Mutating a minibinder against an amino acid aminotransferase

The starting design is a helical minibinder of 94 residues, and its target is an amino acid aminotransferase from the Bacteroidota/Chlorobiota group, possibly just one domain of it. All structures here are computed, so every effect on binding is a prediction and not a measurement.

Target sequence: MKKLVVAFALFLVSSWVMAQKQYGEKITEANAVAVSELPKLMQGKKTLDTKLTGKIESVCQKKGCWMQLDLGNGQKMRVKFKDYAFFVPKDAAGKQVIIEGVASKETIDVATQKHYAEDAKKSKEEIAKITQSKEELSFEAKGVIIK

Starting binder sequence: SSKQFRREVLRNANKLLPKVRKLAEAGQLSKAKAVLKELMRGKSDEIQAAVAQVYNQAKAIVKEKGTLTDKDIKALKQLAKEHALDMSDPNDDQ

Modelled complex:
């Protein structure tokens, strides 16, 4: 009885650890920085090799070919996968994630933003509010752990 | 629309595959990623992902066999069709 209970508990613990999902290149959880720190880490840089942890806000519903992480304060970051060599499960939203790869910062000028808004069929009022360039962060992950 | 998505995936795969074969025959497969990147400029992430699957398979065949035969091209075009269908919402065809 007691030996069977201990063996059952050890099995459950092992199953929990082995149930973490690894995608792409093998990575570890060590030294991951909260994704909310990325804007600060990117000051003065166009790219950064880094490892981040955060919460998956949404996943591509066609095939899991991208996911979106919440940076905090309402900002989102699109995460894509190196060479599109792997995807993530479509039902992964809400889960904690570790990503390792390259963060990129791009300045999007007013003209380009207005073009995107027109393609997205935004109203004339919404388009008129676009008056300043903005910076967007994106990430290309070589490896992903979904907890 | 899903019809437009499937059309775009097939159109871009049909443009890509002869270029990959030509580069493979010239011993220049290393240039194929730049060709894919240029072709995908401005495309949605979903279109890029679908075409990249065909590209990855084409590249794997070239690495194994040194070229793409007509049979390989036909099979890769069918793969593009299958990915486009798998990634589309039939309810959006209306």
């Amino acid at each position: 009885m007691k030996k069977l209970v201990v063996a059952f508990a050890l099995f459950l613990v092992s199953s929990w650890v082995m149930a973490q999902k690894q995608y792409g290149e093998k990575i570890t959880e060590a030294n991951a920085v909260a994704v909310s720190e990325l804007p600060k880490l990117m000051q003065g840089k166009k790219t950064l090799d880094t490892k981040l942890t955060g919460k998956i806000e949404s996943v591509c519903q066609k095939k899991g070919c991208w996911m979106q992480l919440d940076l905090g304060n309402g900002q989102k970051m699109r995460v894509k996968f190196k060479d599109y060599a792997f995807f993530v499960p479509k039902d992964a939203a809400g889960k904690q994630v570790i990503i390792e790869g390259v963060a990129s910062k791009e300045t999007i000028d007013v003209a380009t933003q207005k073009h995107y808004a027109e393609d997205a069929k935004k109203s004339k009022e919404e388009i008129a509010k676009i008056t300043q360039s903005k910076e967007e962060l994106s990430f290309e992950a070589k490896g992903v752990i979904i907890k | 629309s899903s019809k437009q998505f499937r059309r775009e995936v097939l159109r871009n795969a049909n443009k890509l595959l002869p270029k990959v074969r030509k580069l493979a025959e010239a011993g220049q497969l290393s240039k194929a990623k730049a060709v894919l990147k240029e072709l995908m400029r401005g495309k949605s992430d979903e279109i890029q992902a679908a075409v990249a699957q065909v590209y990855n398979q084409a590249k794997a065949i070239v690495k194994e066999k040194g070229t793409l035969t007509d049979k390989d091209i036909k099979a890769l075009k069918q793969l593009a069709k299958e990915h486009a269908l798998d990634m589309s919402d039939p309810n959006d065809d209306q």

The binder lays its third helix across a site made mostly of loops. From that helix, D45 forms salt bridges with target R78 and K80 and rests on target W66, to which binder E46 hydrogen-bonds. Binder Q48, A49 and A52 gather around target Y84, while binder Q53 and N56 hydrogen-bond to the target backbone. On the flanks, K33 of helix 2 pairs with target D83, and D86 and M87 of helix 4 meet target K63. Each round mutates the best design so far and is compared with it.

Round 1. Q: Would the E46→I variant outcompete the starting design for the target? A: No, it is predicted to lose. In helix 3, E46 lies against target K62 and hydrogen-bonds to target W66. Isoleucine keeps the K62 contact but has no polar group for that bond, which probably accounts for some of the loss.

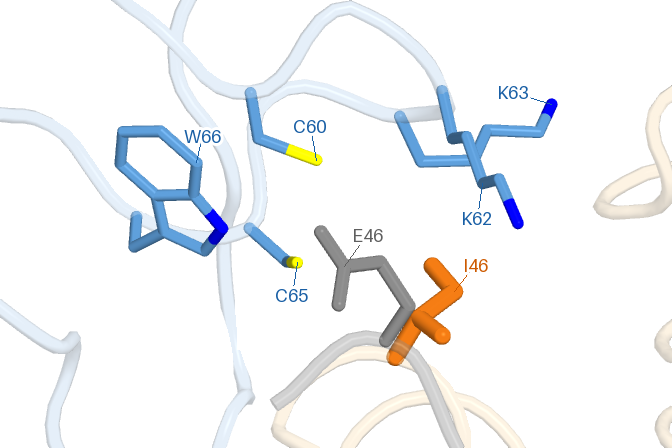
E46→I near target K62 and W66, with the old side chain gray, the new one orange and target residues blue, as in all the close-ups. Here and below, any dashes link polar atoms that lie close in one sampled model; the text goes by what most predictions agree on, which may be fewer bonds.

Round 2. Q: Can I order A49→K without worrying about losing binding? A: No, predicted binding drops sharply. The methyl group of A49, in helix 3, nestles among target C65, Y84 and F87. With lysine there, the binder has no reliable placement on the target. A long, charged side chain seems a poor fit for so snug and nonpolar a spot.

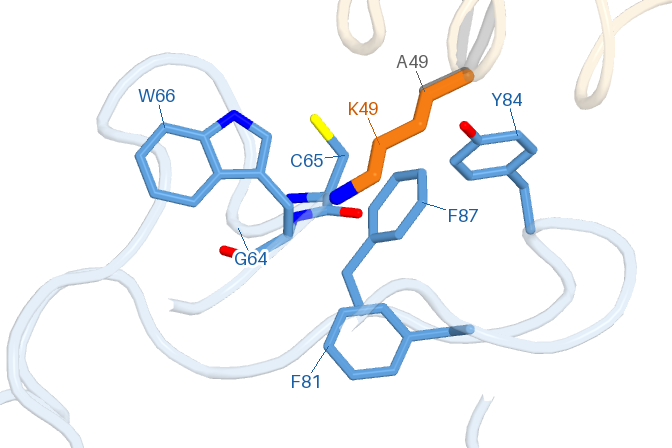
A49→K laid onto the earlier design's pose, near target C65, Y84 and F87.

Round 3. Q: Does M87→F bind better or worse than the starting design? A: Better, by prediction. Binder M87, in helix 4, leans on target K62 and K63 and makes a backbone hydrogen bond to K62. Phenylalanine gives up K62, keeps K63 and reaches the target's own F87, while binder D86 settles against target K63. The added aromatic packing plausibly outweighs the lost bond. This variant becomes the best design so far.

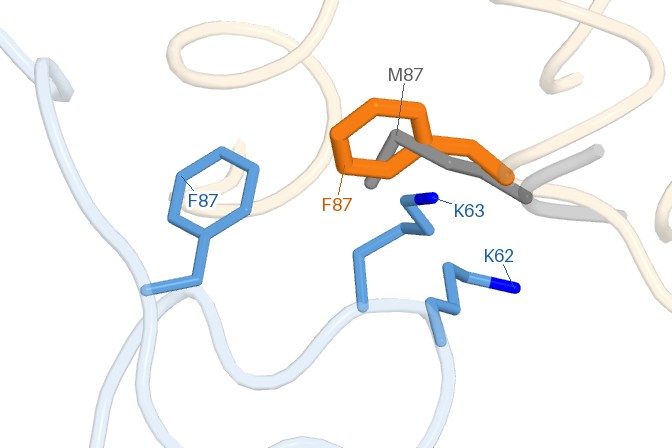
M87→F with target K62, K63 and F87.

Round 4. Q: Would D45→W/F87→Q outcompete the best design so far? A: No, it is predicted to lose badly, and its position on the target becomes uncertain. Tryptophan cannot replace the salt bridges from D45 to target R78 and K80, and glutamine removes the binder ring that lay against target K63 and F87. Either change could be responsible.

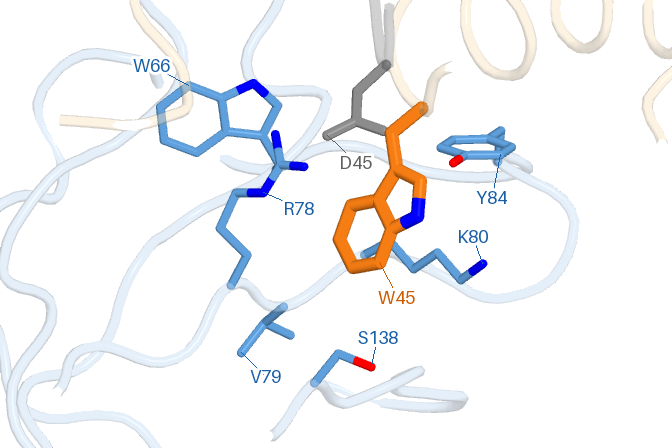
D45→W near target W66, R78 and K80.

Round 5. Q: Can I order N56→L without losing binding? A: Yes, binding is expected to hold about steady. N56, in helix 3, hydrogen-bonds to the backbone of target D83, whereas leucine rests on target A85. Nonpolar contact apparently makes up for the lost bond. With no clear gain, N56 stays.

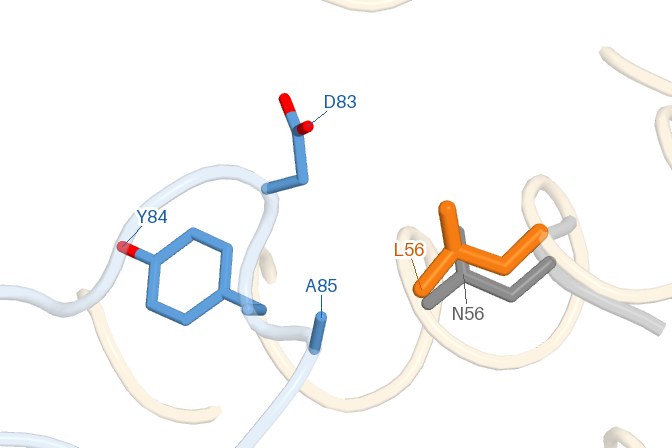
N56→L beside target D83, Y84 and A85.

Round 6. Q: Does Q53→N/N56→D bind better or worse? A: Far worse in the prediction, with no dependable pose. Q53, in helix 3, hydrogen-bonds to the backbone of target Y84 and touches target F87, and the shorter asparagine may not reach. Aspartate at binder position 56 would also bring negative charge near target D83. The two effects cannot be separated.

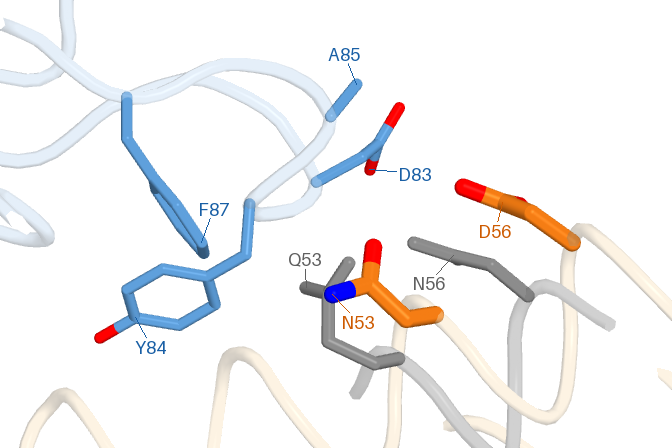
Q53→N/N56→D laid onto the earlier design's pose, near target D83, Y84 and F87.

Round 7. Q: Would Q48→R/A49→Q outcompete the best design so far? A: No, it is expected to fall far behind. Both original residues sit against target Y84, and the variant finds no convincing way to dock. Crowding at binder position 49 would agree with round 2, although the arginine may contribute too.

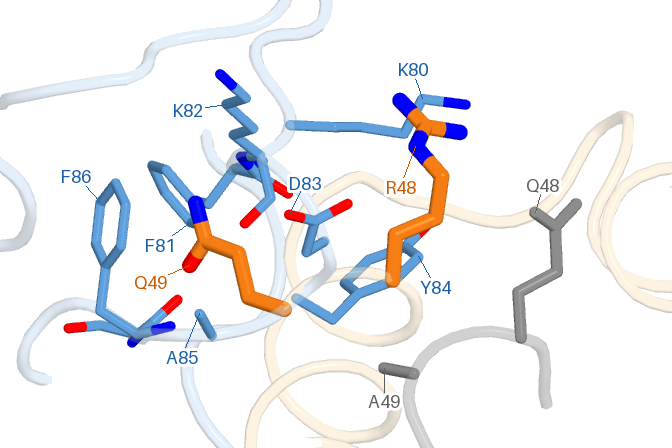
Q48→R/A49→Q laid onto the earlier design's pose, near target K80, Y84 and F87.

Round 8. Q: Can I order N56→T/D86→Q without risking binding? A: No, predicted binding drops. Threonine loses the bond to the backbone of target D83 and finds no lasting replacement. Glutamine turns the salt bridge and packing between D86 and target K63 into a neutral hydrogen bond. Binder D45 gains a hydrogen bond to target Y84, apparently too little to offset these losses.

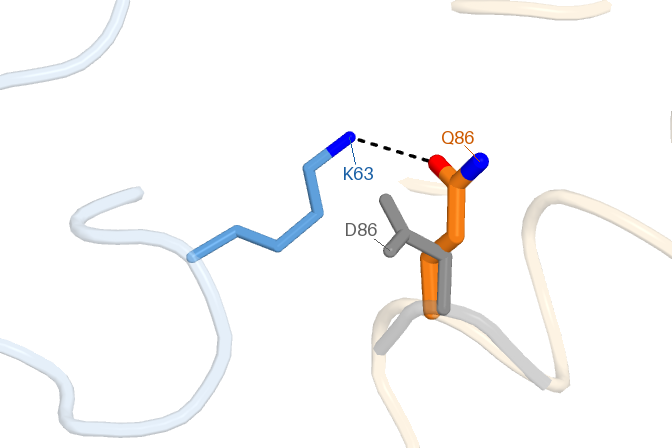
D86→Q beside target K63.

Round 9. Q: Is Q48→M/Q53→K a better or worse binder? A: It is predicted to be much worse, and no trustworthy pose emerges. Methionine could in principle lie on target Y84 as Q48 does. Lysine replaces the amide that bonds to the backbone of target Y84, making position 53 the likelier culprit, though the pair does not prove it.

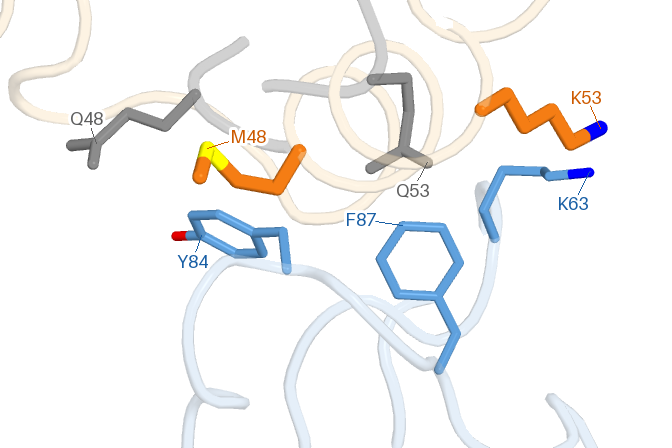
Q48→M/Q53→K laid onto the earlier design's pose, near target K63, Y84 and F87.

Round 10. Q: Would A49→M outcompete the best design so far? A: No, it is predicted to lose heavily. The alanine's fit against target C65, Y84 and F87 gives way to an unresolved binding mode. Methionine is uncharged and hydrophobic, yet fares like the lysine and glutamine variants, so size is probably the shared problem.

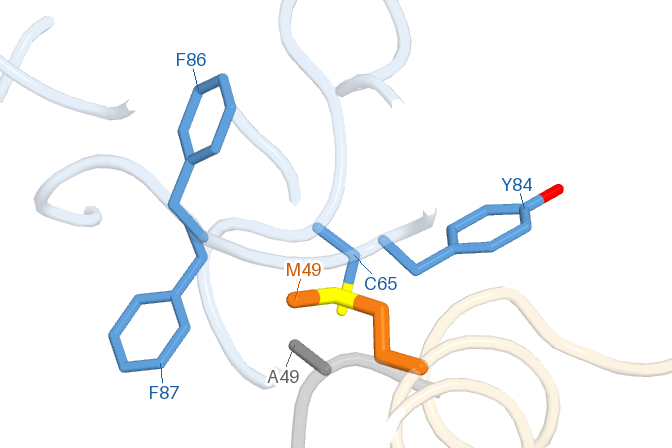
A49→M near target C65, Y84 and F87.

Round 11. Q: Can I order K33→H/Q53→I without losing binding? A: No, a large drop is predicted. Histidine only grazes target D83, where K33 made a salt bridge. Isoleucine still touches target F87 but cannot hydrogen-bond to the backbone of target Y84, and binder D86 loses its packing on target K63. The missing polar links plausibly matter, in unknown shares.

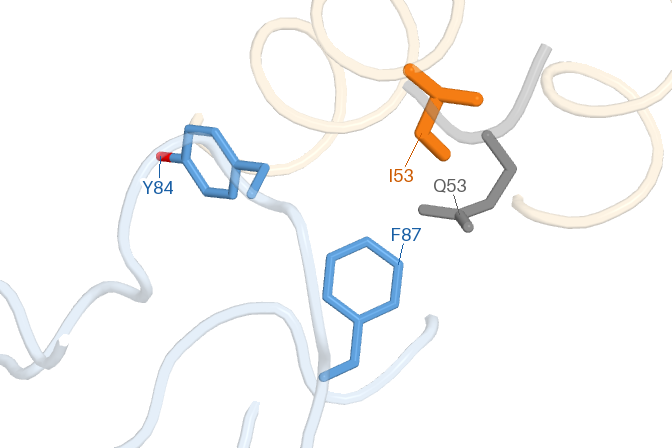
Q53→I with target Y84 and F87.

Round 12. Q: Does Q53→V/N56→Y bind better or worse? A: Much worse, as modelled, and the binder no longer docks convincingly. Both amides that bond to the target backbone at D83 and Y84 are gone. Since position 56 accepts leucine, suspicion falls more on the loss of Q53, but the bulky tyrosine may also interfere.

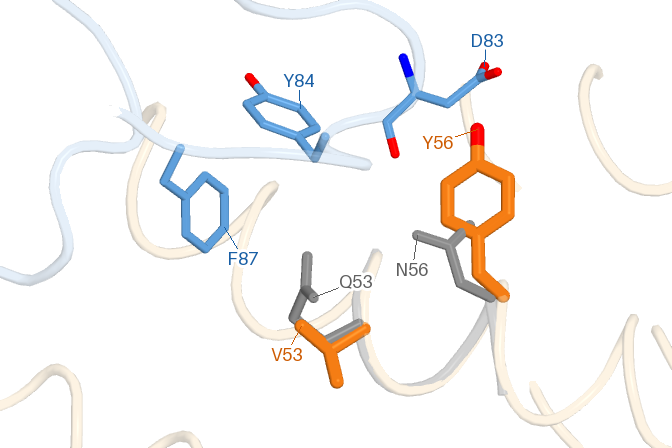
Q53→V/N56→Y laid onto the earlier design's pose, near target D83, Y84 and F87.

Round 13. Q: Would Q48→R/D86→A outcompete the best design so far? A: No, it is expected to lose. Arginine keeps the contact with target Y84 but puts positive charge near target K80. Alanine still touches target K63, without the salt bridge. Both changes look electrostatically unfavorable. The pose survives with R48, which points to A49→Q as the main trouble in round 7.

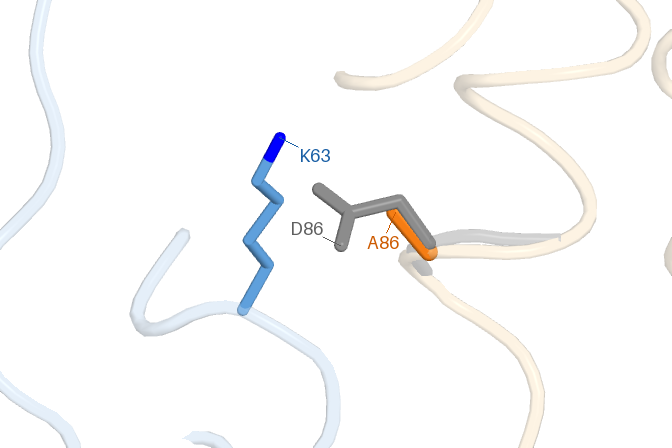
D86→A beside target K63, with the old binder laid onto the new pose.

Round 14. Q: Can I order Q28→D/N91→D without losing binding? A: Yes, binding is predicted to improve. Neither position 28 in helix 2 nor position 91 in a loop holds a lasting contact with the target, before or after, so contacts do not explain the gain. Extra negative charge might suit this lysine-rich site, but that is conjecture. Both mutations are carried forward.

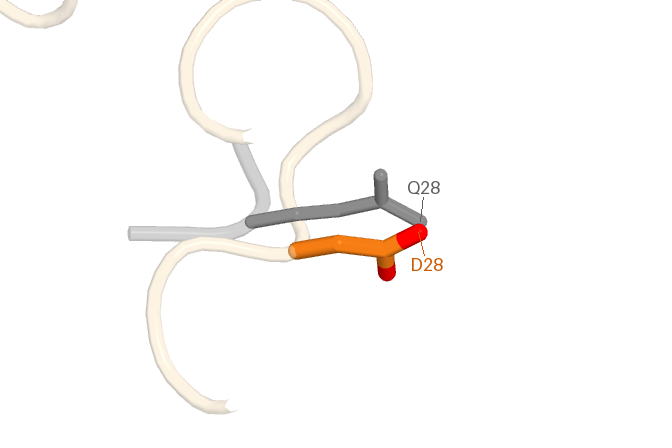
Q28→D, with no target residue close enough to be drawn.

Round 15. Q: Does K33→R/E46→K bind better or worse? A: Far worse by prediction, with no credible placement. Arginine preserves the charge that K33 offers target D83. E46, however, now lies against target C60 and K62 while bonding to target W66, and lysine reverses its charge. That reversal beside a target lysine is the likelier cause, though it is not tested alone.

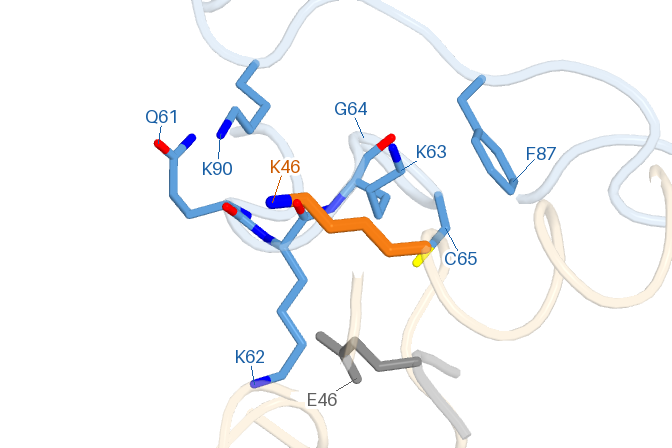
E46→K laid onto the earlier design's pose, near target K62, K63 and C65.

Round 16. Q: Would L36→Y/Y55→F outcompete the best design so far? A: Yes, it is predicted to win. L36, in helix 2, has no regular contact with the target, and tyrosine just brushes target Y84. Position 55, in helix 3, makes no stable contact with either side chain. So faint a touch hardly explains the gain, and neither mutation can be credited alone. Both are kept.

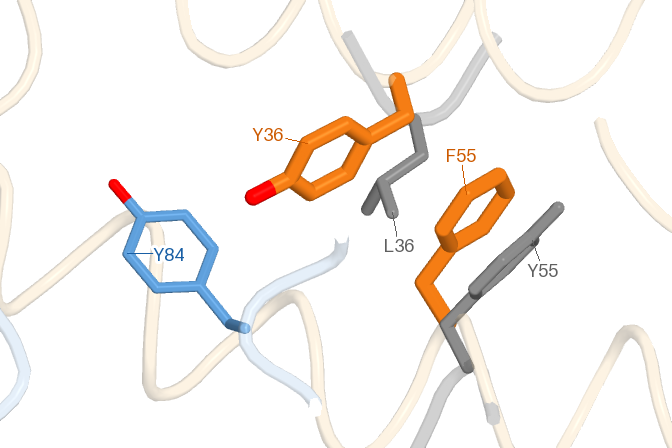
L36→Y/Y55→F with target Y84.

Round 17. Q: Can I order D45→N/D86→L without risking binding? A: No, binding is expected to drop. Asparagine stays on target W66 and hydrogen-bonds to target R78 and Y84, but the salt bridges to target R78 and K80 disappear. Leucine scarcely reaches target K63, the former partner of D86. Although binder Q48 gains a hydrogen bond to target Y84, neutral bonds seem not to repay the lost charge pairs.

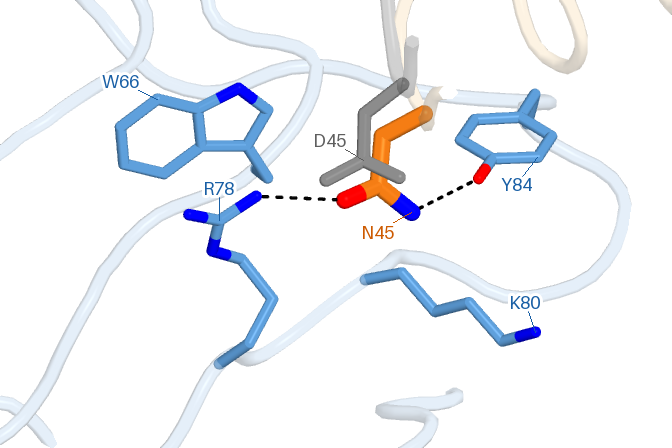
D45→N with target W66, R78, K80 and Y84.

Round 18. Q: Does E46→Q bind better or worse? A: Far worse in the prediction. E46 by now packs against target C60, K62 and C65 and hydrogen-bonds to target W66. Glutamine has nearly the same shape, yet only skims these residues and target D119. Together with the isoleucine and lysine variants, this suggests that the negative charge itself matters.

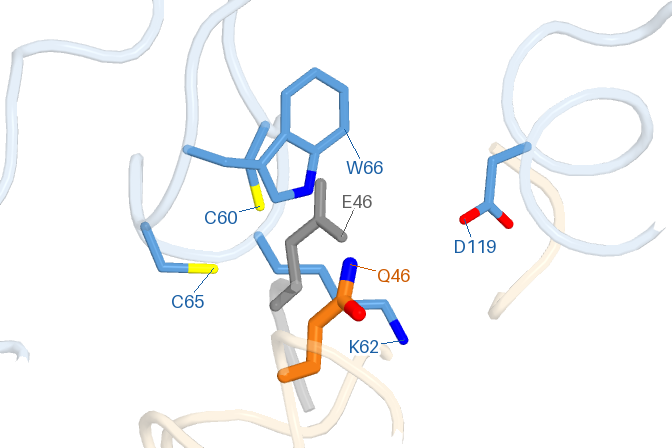
E46→Q with target C60, K62, C65, W66 and D119.

The best design overall comes from round 16 and carries Q28→D/L36→Y/Y55→F/M87→F/N91→D. It is predicted to bind far better than the starting design, and its interface is modelled with confidence.

Final binder sequence: SSKQFRREVLRNANKLLPKVRKLAEAGDLSKAKAVYKELMRGKSDEIQAAVAQVFNQAKAIVKEKGTLTDKDIKALKQLAKEHALDFSDPDDDQ

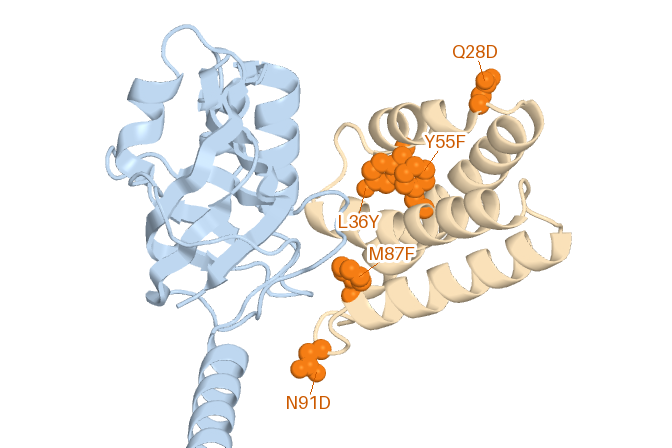
The final complex, with the target pale blue, the binder pale orange and the side chains that differ from the start as orange spheres.

The contacting residues of helix 3 are all unchanged, although Q53 no longer packs on target F87. At the edges, binder F5 now rests on target K62, and the backbone of binder G42 hydrogen-bonds to target H115.

For this target, the predictions favor a binder with a small residue at its center and acidic residues facing the basic ones around it. The clearest preferences, seen with single mutations, are alanine at binder position 49 against target C65, Y84 and F87, glutamate at 46 beside target K62 and W66, and phenylalanine over methionine at 87 against target K63 and F87.

With evidence only from paired mutations, the predictions also favor aspartate at binder position 45 for target R78 and K80, aspartate at 86 for target K63, glutamine at 53 for the backbone of target Y84, and, more tentatively, lysine at 33 for target D83. Binder Q48 and A52 complete the packing on target Y84, and position 56 accepts asparagine or leucine. They disfavor bulk at 49, neutralizing or reversing the interface acids, replacing Q53, and probably positive charge near target K80.